Designing a small helical binder for a Toprim domain

An arginine projects from a short helix of the target, a Toprim domain-containing protein from Bacilli, with a leucine and two lysines close by. That patch is the site for a 68-residue, three-helix minibinder. Every structure and outcome here is computed from models of the interface, and nothing is measured.

Target sequence: MKVIVVEGKSDKLRIAPLIAEPVTILCTNGTVSATRLEELLQPYEGQDMIILVDADSSGDKLRKLVKREFPEANHFYIDRRYKEVATTPLRILKDVLITANIQVNKLLIEG

Starting binder: QLERLIELIVLLLGFNQFVKQGEMTEEVKEEFIKQVDYIVKKSKDKKYMEKQKKIILKMAEEMIKESQ

Predicted structure:
Amino acid sequence: MKVIVVEGKSDKLRIAPLIAEPVTILCTNGTVSATRLEELLQPYEGQDMIILVDADSSGDKLRKLVKREFPEANHFYIDRRYKEVATTPLRILKDVLITANIQVNKLLIEG
Amino acid sequence: QLERLIELIVLLLGFNQFVKQGEMTEEVKEEFIKQVDYIVKKSKDKKYMEKQKKIILKMAEEMIKESQ
Repeated sequence: MKVIVVEGKSDKLRIAPLIAEPVTILCTNGTVSATRLEELLQPYEGQDMIILVDADSSGDKLRKLVKREFPEANHFYIDRRYKEVATTPLRILKDVLITANIQVNKLLIEG
Repeated sequence: QLERLIELIVLLLGFNQFVKQGEMTEEVKEEFIKQVDYIVKKSKDKKYMEKQKKIILKMAEEMIKESQ
């Protein structure tokens, strides 16, 4: 099973319909501690964990915590000019998901 | 602008997944509306997209009502 970790509900709203296979999408909702992060992610340890968070200081802090606590997680990035996953163009998000080895829907935005 | 309309439709599909999975909360509704407003704000044809926004919001309301 694959797990994608995003920061908020708007990120999940945007990426969930792009995915064409069973994936659990977890929202950290502004996680501020290693304890809360461990509680959220520990049940999914050993699965393919994909970190796709905002390109801002909050996302950078989250990635540092994940790298320390879950070093086997795979990190993927959006261009900093888009700032948030929720505001990243759909075709860019599809490309990131494909690079992370996630099957994606053939939506009208194939260009 | 077709791309912006597609973004609204995809967002509505994501909203419907929350409804079908029983994960709908007031936070999800607020984030949905925020993202709809963002897409409209970024569009070239705001009058057209404001009309599409009204349709999308009405469809989202019906999805919630039908889930109850």

Each trial mutates the running best, initially the starting binder, and is compared with it. Mutations always refer to the binder.

Trial 1. Binder Gln35, on helix 2, packs against target Ser10. Does Q35E raise predicted binding?

Result: It doesn't; it lowers it sharply. Glu35 still touches target Ser10, so the contacts don't explain the drop.

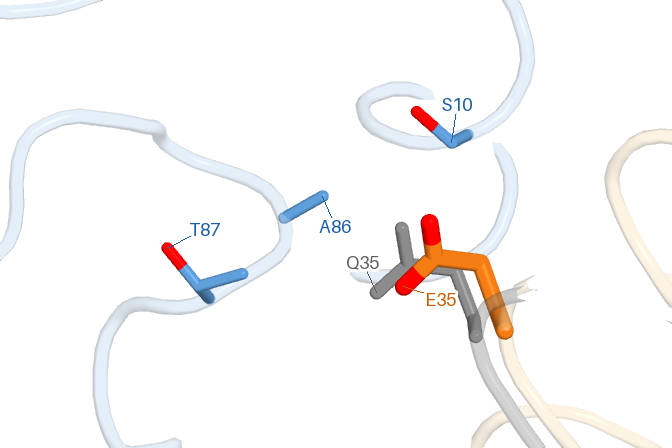
Q35E beside target Ser10, Ala86 and Thr87, with the old side chain gray, the new one orange and target residues blue. Each close-up shows one of several predicted models, with close polar atoms joined by dashes; a bond that most other predictions lack is treated as absent in the text.

Trial 2. On helix 1, binder Leu13 grazes target Pro17, and binder Gly14 grazes target Leu13 and Pro17. Is binding impaired by L13V+G14S?

Result: Yes, severely, in the prediction. The model finds no reliable placement for the binder. Serine may crowd a spot where glycine lets the helices approach, or valine may suit the helix less well.

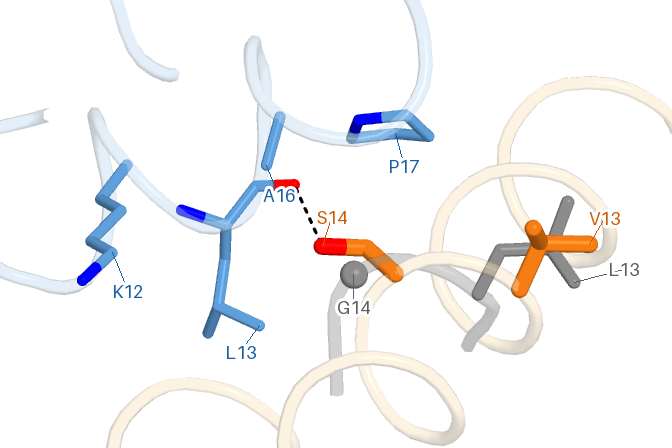
L13V+G14S near target Lys12, Leu13, Ala16 and Pro17.

Trial 3. Binder Glu7, on helix 1, forms a salt bridge with target Arg14 and rests on target Leu90, while binder Gln35 meets target Ser10. Would E7L+Q35S bind any differently from the running best?

Result: Yes, it is expected to bind far more weakly. Its position becomes uncertain. Leucine cannot pair with arginine's charge, a plausible cost, though the shorter serine may contribute.

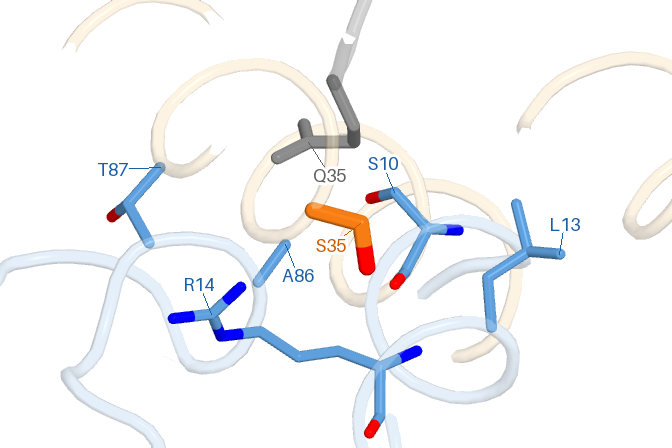
Q35S, overlaid on the earlier design's pose, near target Ser10, Arg14 and Thr87.

Trial 4. On helix 2, binder Glu31 lies against target Ser10, and binder Phe32 brushes target Leu13. Could E31Y+F32W weaken the interaction?

Result: Yes, it likely weakens it greatly. No convincing complex emerges. Two enlarged neighbors may be more than this face can accommodate.

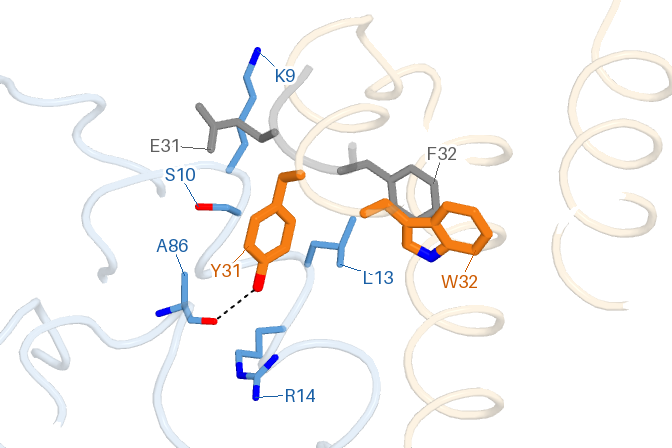
E31Y+F32W near target Lys9, Ser10 and Leu13.

Trial 5. Binder Gln21, on helix 1, just reaches target Lys12, and binder Glu27, on helix 2, packs against target Lys9. Is this binder improved by Q21H+E27I?

Result: It appears not; predicted binding worsens. His21 holds no lasting contact, and Ile27 only skims target Lys9. Removing an acid beside a lysine may be part of the cost.

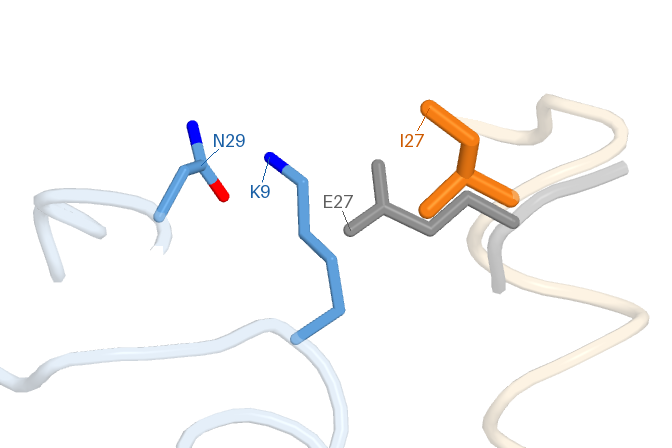
E27I near target Lys9 and Asn29.

Trial 6. Binder Gln17, on helix 1, rests on target Ala16, and binder Glu31 on target Ser10. Does binding survive Q17S+E31D intact?

Result: No, it weakens drastically in the model. The binder has no dependable position. Both side chains get shorter and may fall short of their partners.

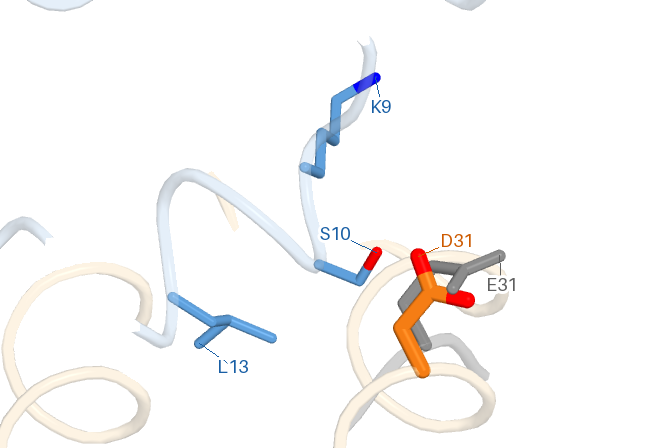
E31D near target Lys9, Ser10 and Leu13.

Trial 7. Binder Phe15, on helix 1, lightly touches target Leu13, while binder Glu31 and Gln35 both meet target Ser10. Does F15H+E31Q+Q35F raise predicted binding?

Result: It doesn't; it lowers it steeply. The docking is too uncertain to read. A more polar ring beside the leucine, a lost charge and extra bulk by the serine are all possible causes.

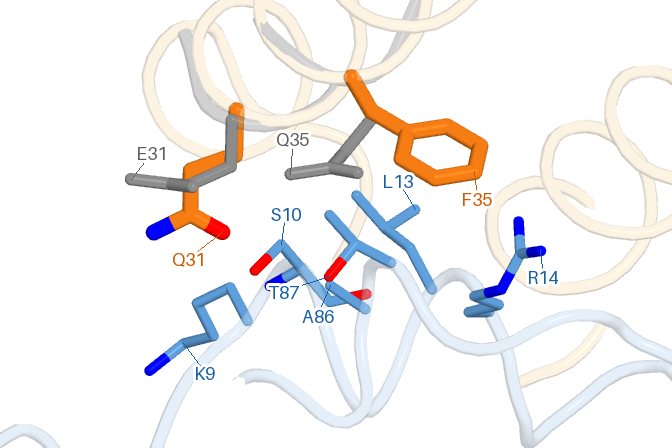
E31Q+Q35F, overlaid on the earlier design's pose, near target Lys9, Ser10 and Leu13.

Trial 8. Binder Glu7 pairs with target Arg14 and touches target Leu90, and binder Tyr38, on helix 2, packs against target Thr87. Is binding impaired by E7D+Y38K?

Result: Not at all; predicted binding is enhanced, and this becomes the running best. Asp7 keeps the salt bridge but no longer packs on target Leu90, and Lys38 grazes target Glu84. Binder Glu3 loses its salt bridge to target Arg91. A shorter acid may hold the arginine more snugly, or lysine may suit its acidic neighbor, but neither mutation is tested alone.

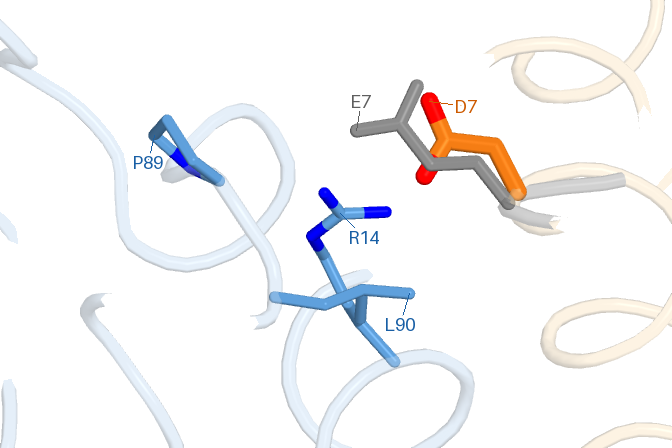
E7D near target Arg14, Pro89 and Leu90.

Trial 9. On helix 2, binder Glu26 has no regular contact with the target, and binder Gln35 sits against target Ser10. Would E26D+Q35E bind any differently from the running best?

Result: Yes, more weakly, by prediction. Asp26 stays clear of the interface and Glu35 keeps target Ser10, but binder Glu31 stops packing on that serine. The two nearby acids may repel each other.

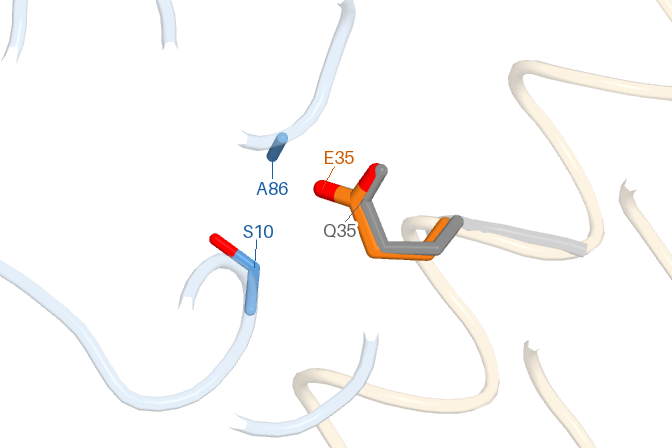
Q35E beside target Ser10 and Ala86.

Trial 10. Binder Ile6, on helix 1, skims target Leu90 and Leu108, and binder Glu23, in the loop that follows, forms a salt bridge with target Lys12. Could I6L+E23M weaken the interaction?

Result: Yes, it likely weakens it a great deal. The model cannot settle the binder on the target. Methionine's inability to form the salt bridge is the more obvious suspect, though the leucine is not cleared.

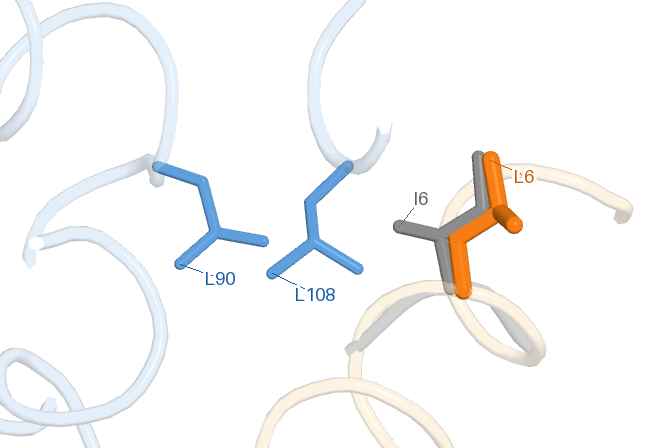
I6L, overlaid on the earlier design's pose, near target Leu90 and Leu108.

Trial 11. Binder Glu30, on helix 2, makes no consistent contact with the target. Is this binder improved by E30K?

Result: It appears not; predicted binding hardly changes, and the mutation is not kept. Lys30 is also out of contact, which probably explains why a charge reversal is tolerated. Binder Glu31 stops packing on target Ser10, at no evident cost.

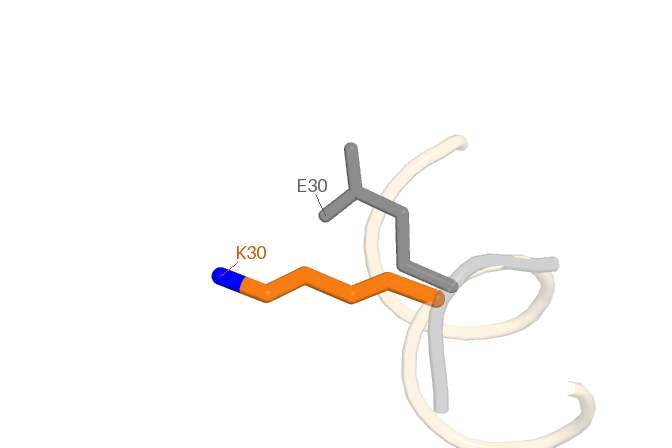
E30K, with no target residue close enough to draw.

Trial 12. Binder Leu11, on helix 1, packs against target Leu13. Does binding survive L11H intact?

Result: No, the model has it weakening badly. No trustworthy arrangement remains. This single mutation suggests that a polar ring is a poor substitute for leucine against leucine.

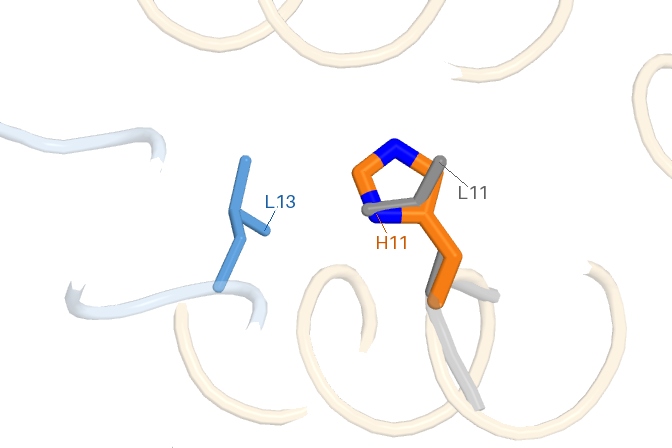
L11H beside target Leu13.

Trial 13. Binder Gln17 now packs on target Ala16 and hydrogen-bonds to its backbone. Next door, binder Phe18 lies across target Lys9, Lys12 and Leu13. Does Q17G+F18W raise predicted binding?

Result: It doesn't; it lowers it heavily. The binder's placement is unresolved. Glycine gives up the side chain and tends to loosen helices, while tryptophan may be too broad for the space.

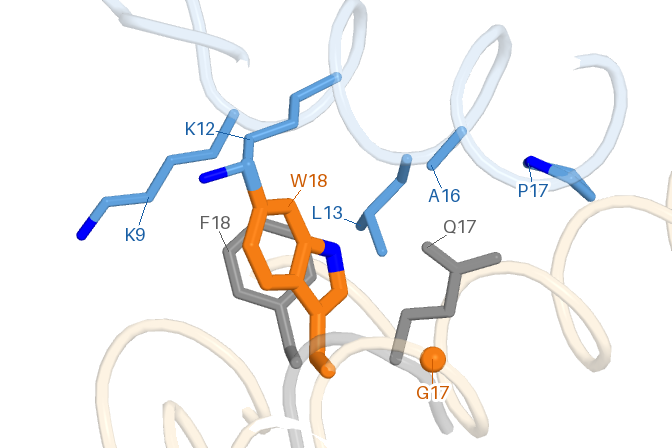
Q17G+F18W near target Lys9, Lys12, Leu13 and Ala16.

Trial 14. Binder Asp7 holds the salt bridge to target Arg14. Is binding impaired by D7W?

Result: Yes, the predicted loss is large. The model no longer docks the binder with confidence. Both acids at this position support a complex and both variants with a nonpolar side chain do not, which points to the charge pair.

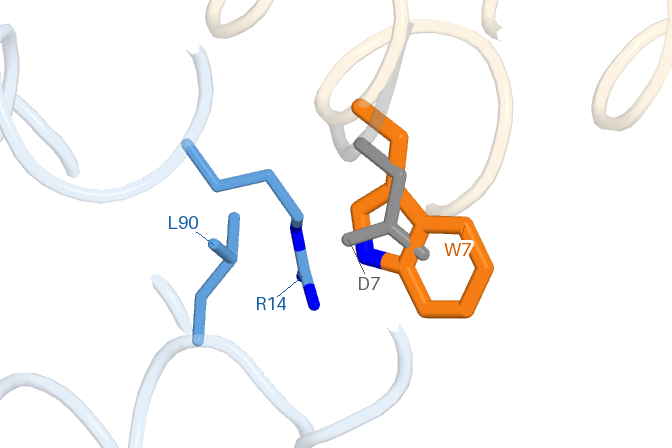
D7W near target Arg14 and Leu90.

Trial 15. Binder Leu13 now packs on target Pro17, and binder Glu31 on target Ser10. Would L13Q+E31D bind any differently from the running best?

Result: Yes, far more weakly in the model. There is no clear bound position. Glutamine may be too polar for proline's hydrocarbon ring, but the shortened acid could share the blame.

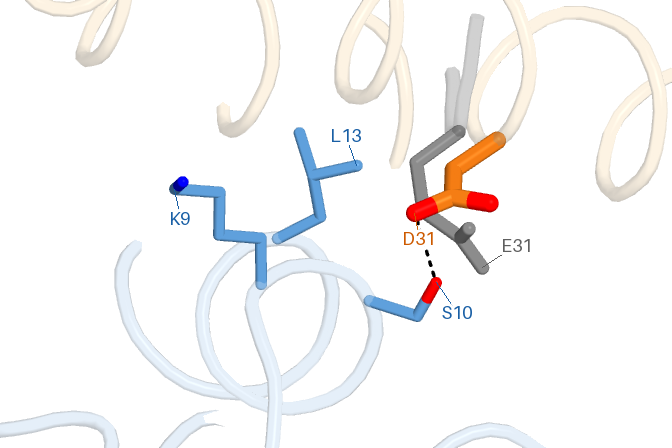
E31D near target Lys9, Ser10 and Leu13.

Trial 16. Along helix 1, binder Glu3 grazes target Arg91, binder Leu11 meets target Leu13, and binder Phe18 covers target Lys9, Lys12 and Leu13. Could E3K+L11Y+F18Y weaken the interaction?

Result: Yes, it likely weakens it substantially. Lys3 has no stable contact. Tyr11 packs on target Leu13 and Arg14 and hydrogen-bonds to the backbone of target Ala86. Tyr18 bonds to the backbone of target Lys9 while still touching target Lys12 and Leu13, and binder Val10 gains target Leu108. These added contacts don't account for the loss. Partly buried hydroxyls, or a lysine near the target's arginine, may outweigh them.

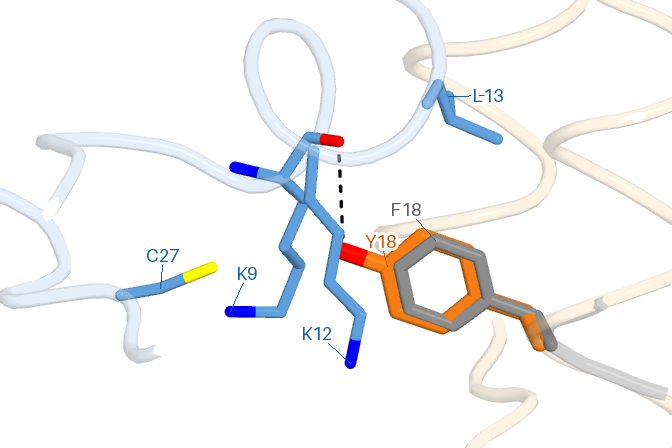
F18Y near target Lys9, Lys12 and Leu13.

Trial 17. Binder Gln1, at the chain's tip, and Val19, on helix 1, have no persistent target contacts, while binder Gln35 rests on target Ser10. Is this binder improved by Q1S+V19I+Q35E?

Result: It appears so; predicted binding strengthens, and all three mutations join the running best. Ser1 and Ile19 stay off the target, Glu35 keeps target Ser10, and binder Glu31 ceases to pack there. Q35E fared poorly in trials 1 and 9, so its companions may matter, perhaps through the binder's own packing. The contacts offer no explanation.

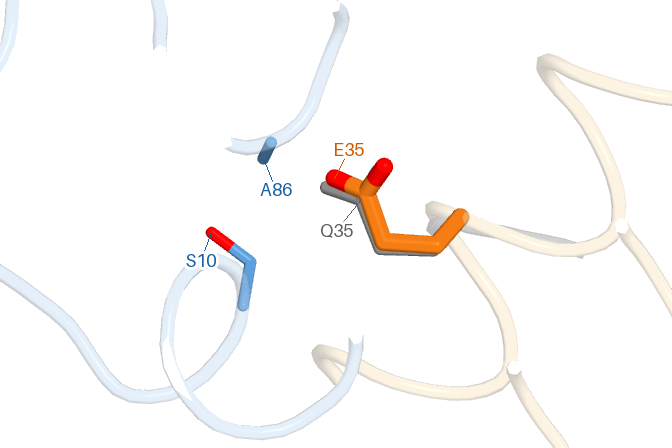
Q35E beside target Ser10 and Ala86.

Trial 18. Binder Glu31 now only brushes target Ser10 and Leu13, and binder Met63, on helix 3, has no steady part in the interface. Does binding survive E31D+M63L intact?

Result: No, it is predicted to weaken. Asp31 grazes target Lys9, Ser10 and Leu13, Leu63 stays out of contact, and binder Glu35 gains a hydrogen bond to target Ser10. All three variants carrying E31D lose ground, hinting that glutamate's reach matters, although each includes another mutation.

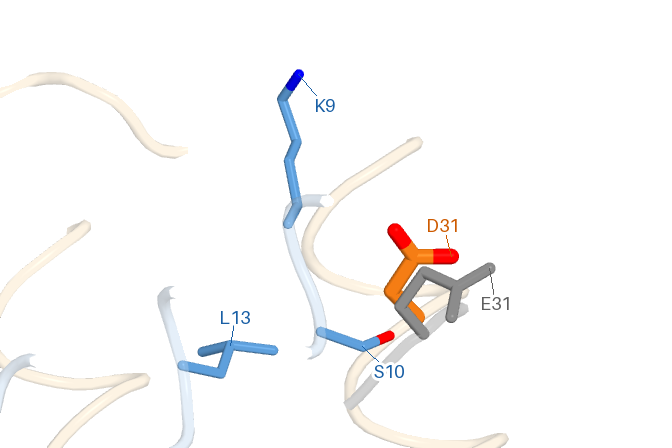
E31D near target Lys9, Ser10 and Leu13.

Trial 19. Binder Arg4, near the start of helix 1, has no sustained contact with the target. Does R4P raise predicted binding?

Result: It does, and the mutation is kept. Pro4 is likewise off the interface, but binder Glu31 now packs against target Lys9. The effect is probably indirect: proline often fits a helix's first turn, and it removes a positive charge from a binder facing a basic patch.

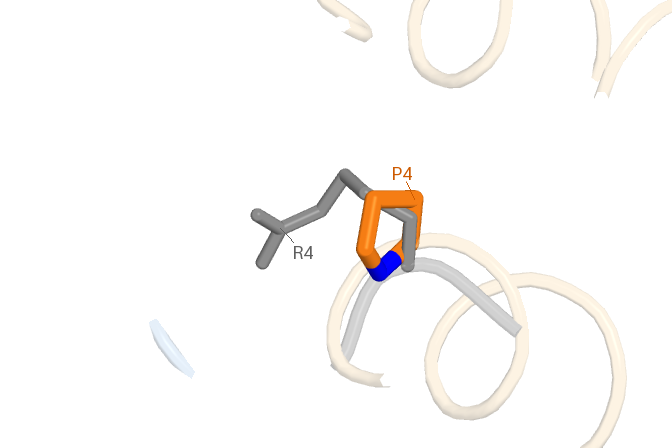
R4P, with no target residue close enough to draw.

The best design overall carries Q1S+R4P+E7D+V19I+Q35E+Y38K. It is predicted to bind far better than the starting binder, with a confidently modelled interface.

Final binder: SLEPLIDLIVLLLGFNQFIKQGEMTEEVKEEFIKEVDKIVKKSKDKKYMEKQKKIILKMAEEMIKESQ

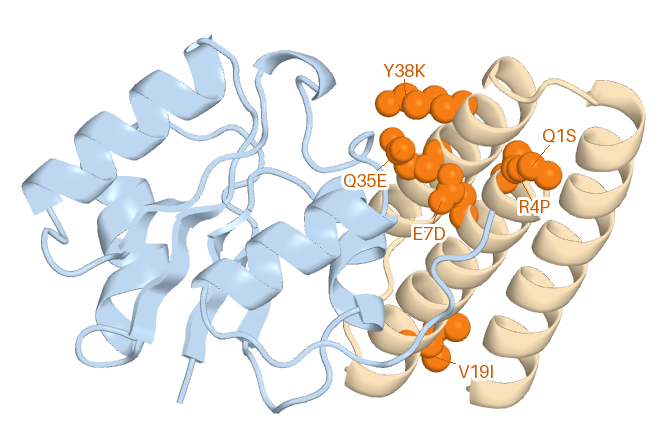
The final complex, with the target pale blue, the binder pale orange and side chains that differ from the start as orange spheres.

For this target, the predictions favor a nonpolar center ringed by acids. Binder Leu11 and Phe18 cover target Leu13, with Phe18 also lying along target Lys9 and Lys12. Binder Val10 and Leu13 meet target Pro17, and Val10 also reaches target Leu90. Around them, binder Asp7 pairs with target Arg14, binder Glu23 with target Lys12, and binder Glu27 with target Lys9. Longer polar side chains complete the edge: binder Gln17 on target Ala16, Glu31 on target Lys9, and Glu35 on target Ser10, where the outcome with glutamate depends on the rest of the sequence.

The models argue against removing the paired acids, putting polar groups or larger rings in the center, and shortening binder positions 17 and 31. That evidence is cleanest at binder positions 7 and 11, where single mutations isolate the cost, and elsewhere rests on combinations.